User: The target is the AbrB/MazE/SpoVT family DNA-binding domain-containing protein from Chitinophaga.

Target sequence: MATSFKENLSSRTISPAGIITLPPTARQLLKFEKGQGKRVGFTVENDKVVIYPTPTDKRPSKDVSARGLMKLNQAAGAILKGGQKGAGKYEVKLDEKEGSVALYPHR

Starting binder: DLEALLAEAELSEEDTSELFRLFQEEFDEAGGDDVETALAAARRAIRRYRRRGRRRLARRDGRFFLAQIMYVIANQ

Structure prediction before any mutation:
């Protein structure tokens, strides 16, 4: 077994209502303070949802709990659920250069 | 099981969003991060939602909300 430990970023779950958890490294990149939630901005694209550390007037935003729980809006949730009514699976990609977190639905 | 609850639930997007908002408040204040703490927070959110009187929340819709919280926490 490798001596380093990594979170599971490749296969995460979205509930039917659009609830997800952001892993610790994603929250760190998004500038969460220890033990606190924060409001994040995001964009909904055809094949991904991108989360940014700072909300703007031009983007929708959502509160994320101190434990990383958030409820995506219907449009973003639909992307990660593959357009289906039930639960879905998705992958997390960290963009260290831009300080953003991209969520991609599994095929 | 979650799929069966989804088929029976009548919980609107608006109701789910408000329940989740209340849940986040309760969970963040609780200080723990285990399933029991999350369930207690979710039950408090349901109680607060019902007291506000916006809409009667059926028992099955409360169970559906709880199941989603458990599902996400357990499957991470």
């Amino acid at each position: 077994m490798a001596t380093s430990f990594k979170e599971n970023l490749s296969s995460r779950t979205i509930s039917p209502a659009g609830i997800i958890t952001l892993p610790p490294t994603a929250r760190q990149l998004l500038k969460f303070e220890k033990g606190q939630g924060k409001r994040v901005g995001f964009t909904v694209e055809n094949d991904k949802v991108v989360i940014y550390p700072t909300p703007t007037d031009k983007r929708p935003s959502k509160d994320v709990s101190a434990r990383g729980l958030m409820k995506l809006n219907q449009a973003a949730g639909a992307i990660l659920k593959g357009g289906q009514k039930g639960a879905g699976k998705y992958e997390v990609k960290l963009d260290e250069k831009e300080g953003s977190v991209a969520l991609y639905p599994h095929r | 099981d979650l799929e069966a609850l989804l088929a029976e639930a009548e919980l609107s997007e608006e109701d789910t969003s408000e329940l989740f908002r209340l849940f986040q408040e309760e969970f963040d204040e609780a200080g723990g991060d285990d399933v029991e703490t999350a369930l207690a927070a979710a039950r408090r959110a349901i109680r607060r939602y019902r007291r506000r009187g916006r809409r009667r929340l059926a028992r099955r819709d409360g169970r559906f909300f709880l199941a989603q919280i458990m599902y996400v926490i357990a499957n991470q």

All structures and binding outcomes here are computed, not measured.

What does E13Q+F20I do to the binder?

Expert: It is predicted to bind far worse, with no reliable placement on the target. In the starting design's helix 2, E13 forms a salt bridge with target K71, and F20 rests against target I19, L69, M70 and K71. Losing the charge, the broad ring or both could be responsible.

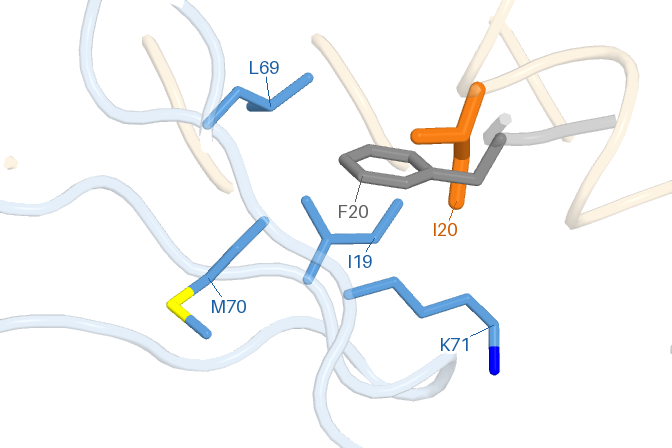
F20I beside target I19, L69, M70 and K71, with the old side chain gray, the new one orange and target residues blue. Each close-up shows one of several predicted models, with close polar atoms joined by dashes; the discussion ignores those that don't recur across predictions.

User: And L6H+T16W?

Expert: Predicted binding is worse. In helix 1, H6 keeps leucine's contact with target P16 but loses target K85. In helix 2, W16 still meets target K71 and adds A17, which evidently does not compensate.

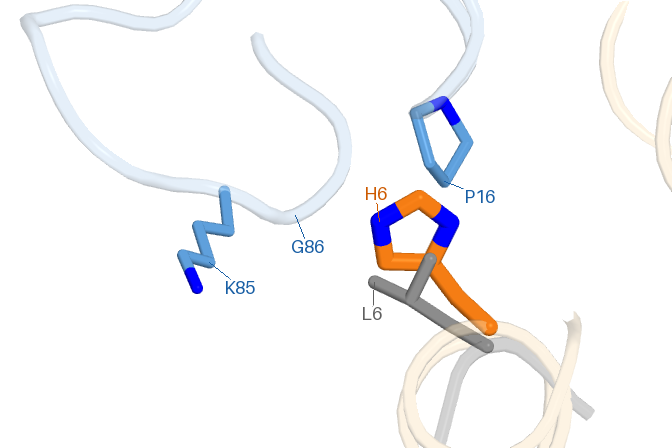
L6H near target P16, K85 and G86.

User: What about E3D+E13D?

Expert: This variant is predicted to bind worse. Position 3, in helix 1, has no lasting contact either way. D13 keeps the bridge to target K71, but binder L2 leaves target P16. The shorter acid may shift the binder.

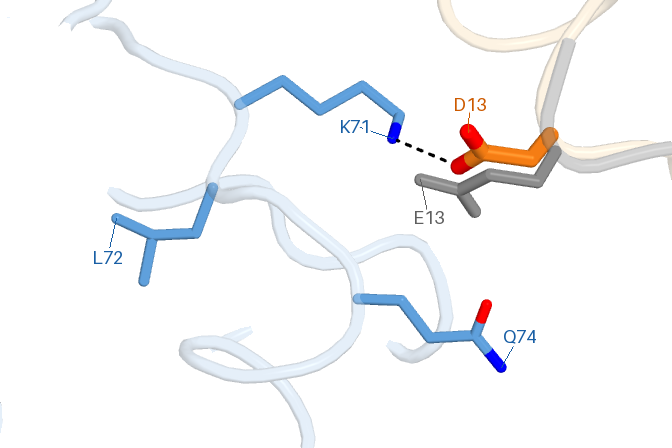
E13D with target K71, L72 and Q74.

User: How does E25L+Q76E fare?

Expert: It is predicted to bind better and becomes the incumbent. At the binder's tail, E76 keeps glutamine's hydrogen bond to target T21 and trades the one to target R12 for a salt bridge with target R67. An acid plausibly suits these arginines, though L25, on helix 2 and clear of the target, may also contribute.

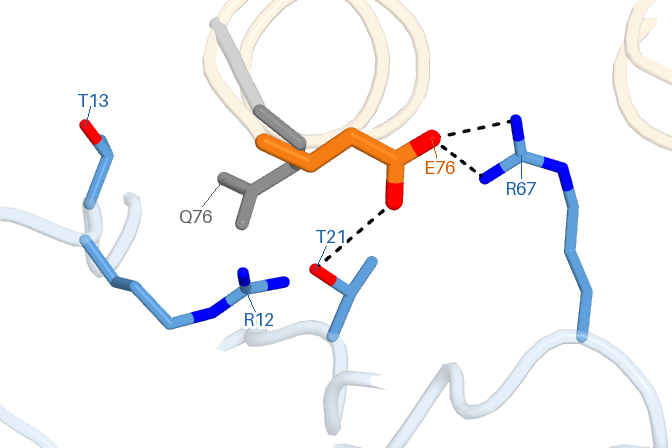
Q76E among target R12, T13, T21 and R67.

User: What if A7G+A38V is added?

Expert: Predicted binding improves, so both swaps carry forward. V38 in helix 3 reaches target L69, which alanine did not, perhaps extending the hydrophobic patch. G7 in helix 1 gives up only glancing contacts with target P16 and G86. Neither swap is isolated.

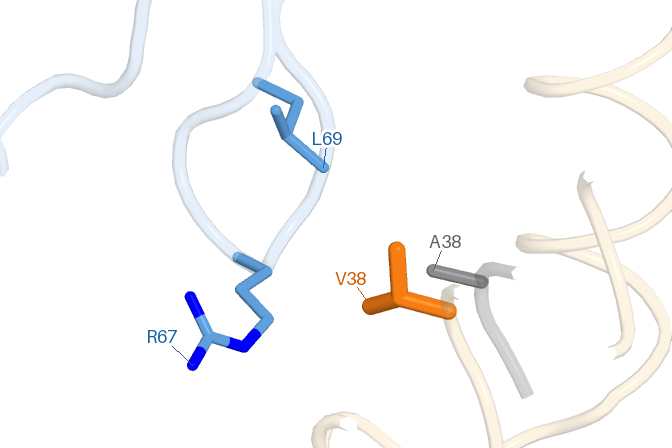
A38V near target R67 and L69.

User: And F65L+Q68T, in helix 4?

Expert: The prediction is far worse binding, without a dependable pose. The incumbent's Q68 lies along target S15, P16 and A17, hydrogen bonding to S15 and the A17 backbone. Threonine may be too short for that. Binder F65 only grazes target I19.

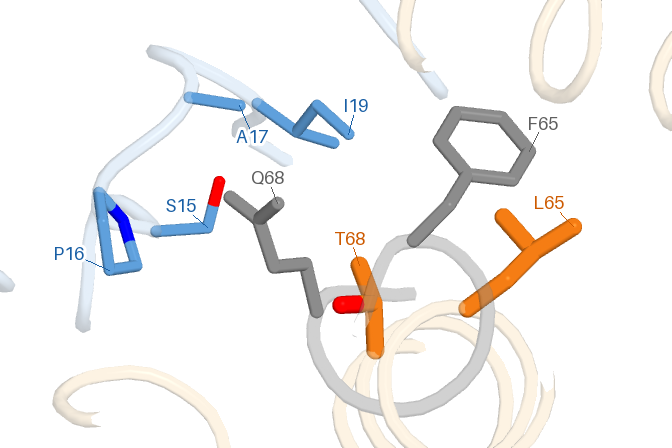
Q68T and F65L beside target S15, P16, A17 and I19.

User: What about D33F+D34Y, in the loop after helix 2?

Expert: That is predicted to bind far worse, and no convincing complex emerges. Binder D33 makes a backbone hydrogen bond to target R67, which D34 brushes. Aromatic rings could distort the loop, and they remove negative charge near the arginine.

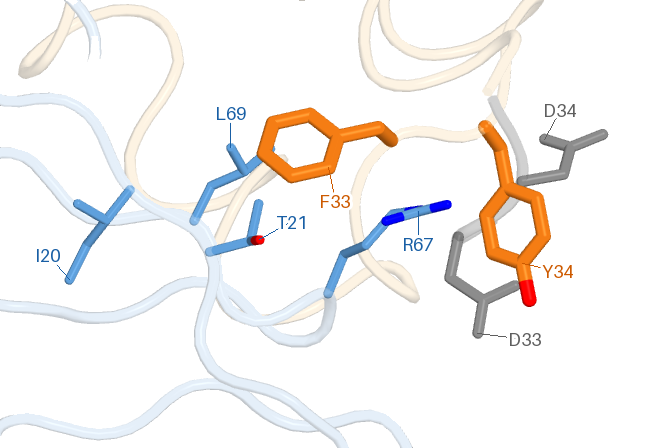
D33F and D34Y, overlaid on the earlier pose, with target I20, T21, R67 and L69.

User: How about Q68F+I69D?

Expert: Binding is expected to be far worse, with the pose uncertain. Phenylalanine cannot make Q68's side-chain hydrogen bonds at target S15 and A17. Its helix 4 neighbor I69 skims target I19, a greasy setting that probably disfavors aspartate.

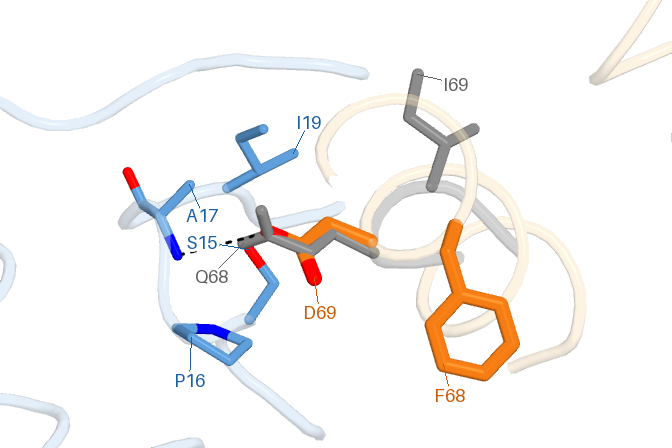
Q68F and I69D near target S15, P16, A17 and I19.

User: And Q24F+F64I?

Expert: This pair is predicted to bind far worse and finds no trustworthy position. The incumbent's Q24, in helix 2, hydrogen bonds to the target D63 backbone, which a phenyl ring cannot do. Isoleucine may also miss target P16, which F64 reaches from helix 4.

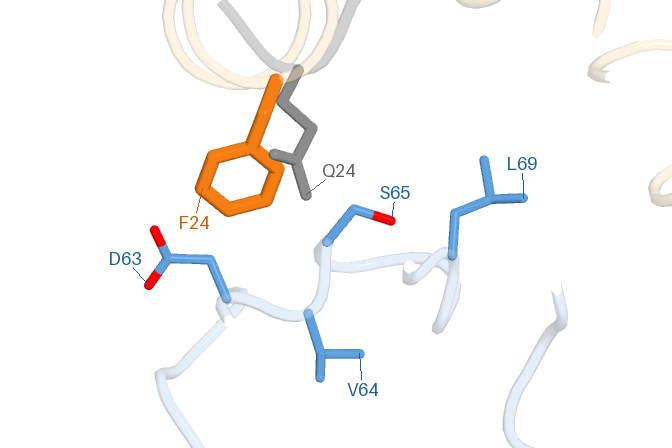
Q24F beside target D63, V64, S65 and L69.

User: What happens with F65L+Y71W?

Expert: Predicted binding falls sharply. In helix 4, W71 keeps tyrosine's contacts with target T13 and A87 and adds P16, while L65 loses its light touch on target I19. Binder F27 and V38 leave target S65 and L69, respectively, so the swaps may unsettle the wider fit.

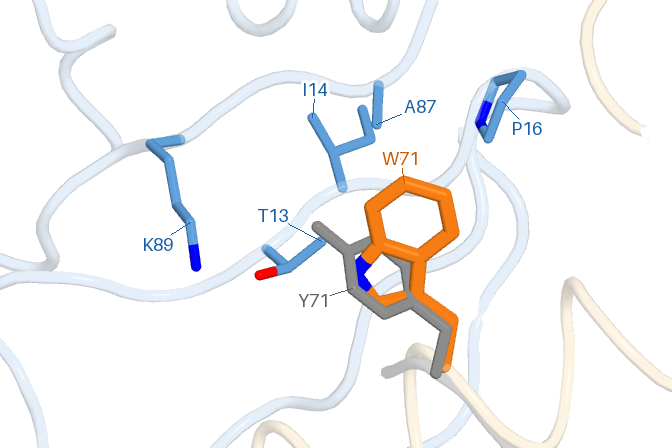
Y71W among target T13, I14, P16, A87 and K89.

User: And Q24V+E76Q?

Expert: It is predicted to bind far worse. V24 cannot hydrogen bond to the target D63 backbone as glutamine does. Q76 hydrogen bonds to target R12, T13 and T21 but forfeits the salt bridge to target R67. Either loss could matter.

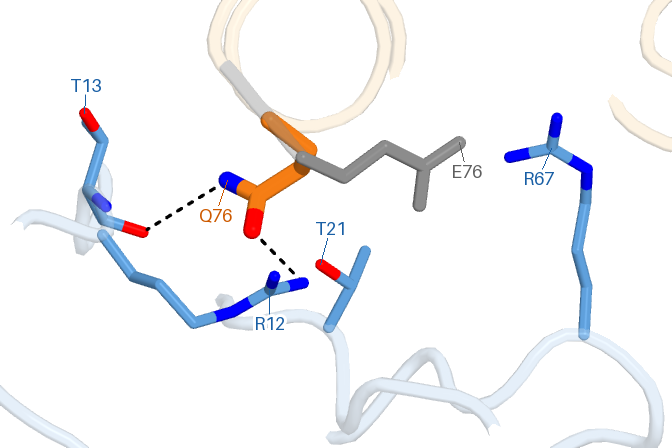
E76Q with target R12, T13, T21 and R67.

User: What about V35A+Y49F, both in helix 3?

Expert: The variant is predicted to bind better and takes over as incumbent. A35 drops valine's faint contact with target R67, and position 49 stays off the target. Binder E76 gains a salt bridge with target R12, so the benefit may be indirect.

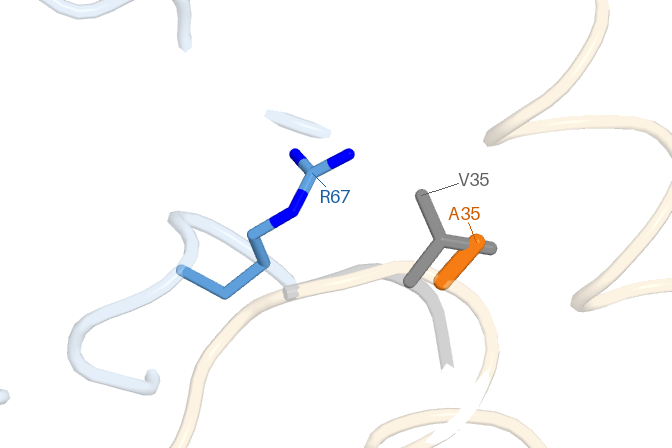
V35A near target R67.

User: How does E3R+N75L compare?

Expert: Its predicted binding is far worse. R3 loses a marginal contact with target A87. At the end of helix 4, L75 leans on target T13, where asparagine skirted a polar patch of target N8, S11, T13 and K89. Binder E76 loses its bridge to target R67, a possible cause.

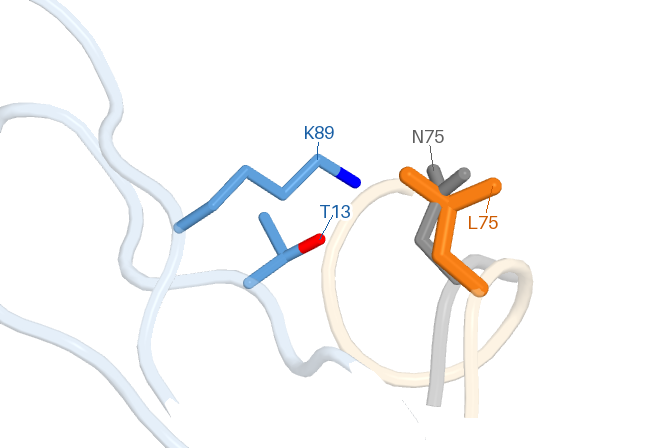
N75L beside target T13 and K89.

User: And F64L+Y71I?

Expert: The expected result is worse binding. L64 no longer reaches target P16, and I71 keeps target T13 but trades A87 for S15. Binder E76 also loses its hydrogen bond to target T21. The aromatic rings seem to span this surface better.

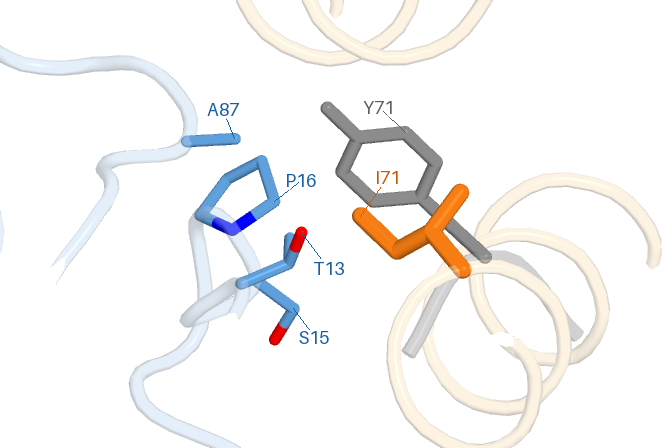
Y71I near target T13, S15, P16 and A87.

User: What does L2Q+F64V do?

Expert: It is predicted to bind worse. The incumbent's L2, in helix 1, and F64 both cover target P16, and neither replacement holds that contact. The proline ring probably favors large nonpolar neighbors.

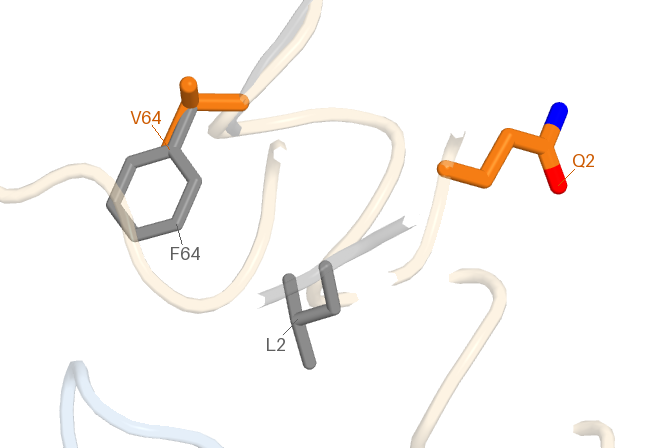
L2Q and F64V, with the old binder overlaid on the new pose and no target residue close enough to draw.

User: And F65L+Q68E?

Expert: Far worse binding is predicted, with no credible pose. Glutamate matches glutamine's length but cannot donate a hydrogen bond, which may matter at target S15 and A17. F65L could share the blame, although it retains a pose when paired with Y71W.

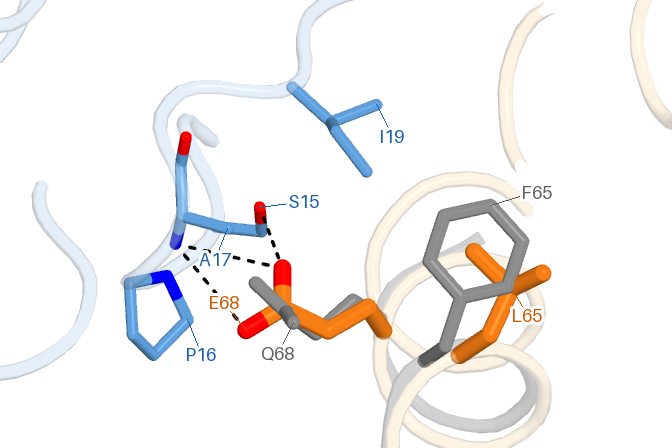
Q68E and F65L by target S15, P16, A17 and I19.

User: How about L6W+F27V?

Expert: Predicted binding weakens. W6 meets target P16 as leucine does, but binder L2 loses that contact. In helix 2, V27 gives up phenylalanine's hold on target S65 and R67, probably for lack of reach.

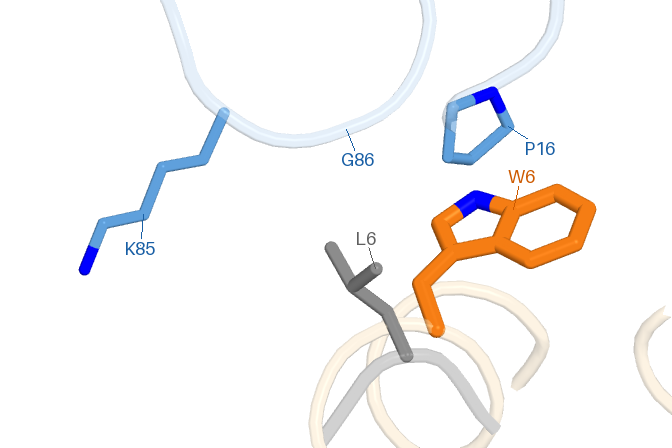
L6W near target P16, K85 and G86.

User: And L6N+E13Q?

Expert: This is predicted to bind far worse, and its placement is unreliable. Asparagine puts a polar group where L6 covers target P16. The incumbent's E13 touches target Q74 and pairs with target K71, a salt bridge that glutamine cannot form.

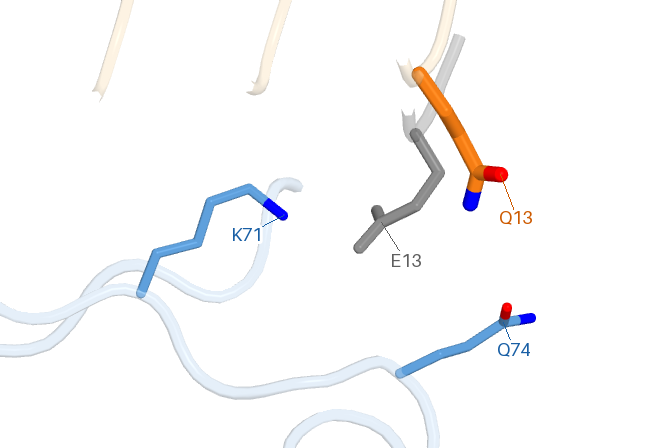
E13Q with target K71 and Q74.

User: What about E13S+F20L?

Expert: Predicted binding drops steeply, with no settled pose. Serine lacks the charge to pair with target K71, and leucine may cover target I19, L69, M70 and K71 less fully than F20 does. Their separate effects are unknown.

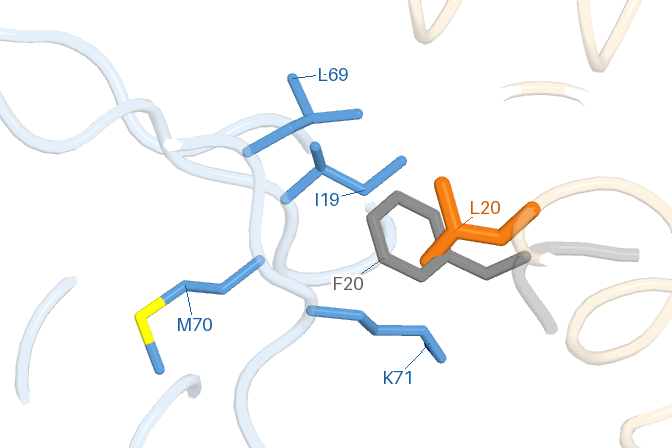
F20L against target I19, L69, M70 and K71.

User: Which design comes out best overall?

Expert: The incumbent carrying A7G+E25L+V35A+A38V+Y49F+Q76E. It is predicted to bind far better than the start, with a confidently modelled interface.

Final binder: DLEALLGEAELSEEDTSELFRLFQLEFDEAGGDDAETVLAAARRAIRRFRRRGRRRLARRDGRFFLAQIMYVIANE

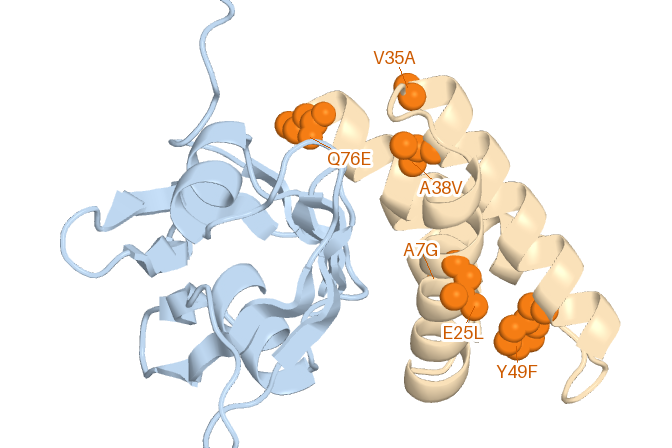
The final complex, with the target pale blue, the binder pale orange and side chains that differ from the start as orange spheres.

User: What does this target want from a binder?

Expert: The predictions favor acids facing its basic residues: binder E13 at target K71, and binder E76 between target R12 and R67. They also favor glutamines for hydrogen bonding, with binder Q68 at target S15 and A17, and binder Q24 at the target D63 backbone.

Nonpolar side chains carry much of the rest. Binder F20, F23 and V38 gather around target L69, while binder L2, L6 and F64 cover target P16. Binder F27 lies against target S65 and R67, binder Y71 against target T13 and A87, and binder V72 over target S15, I19, I20 and T21.

The predictions argue against neutralizing those acids, replacing those glutamines, shrinking the interface aromatics or putting bulky rings at binder positions 33 and 34. Because every variant combines swaps, each single-position preference remains an inference.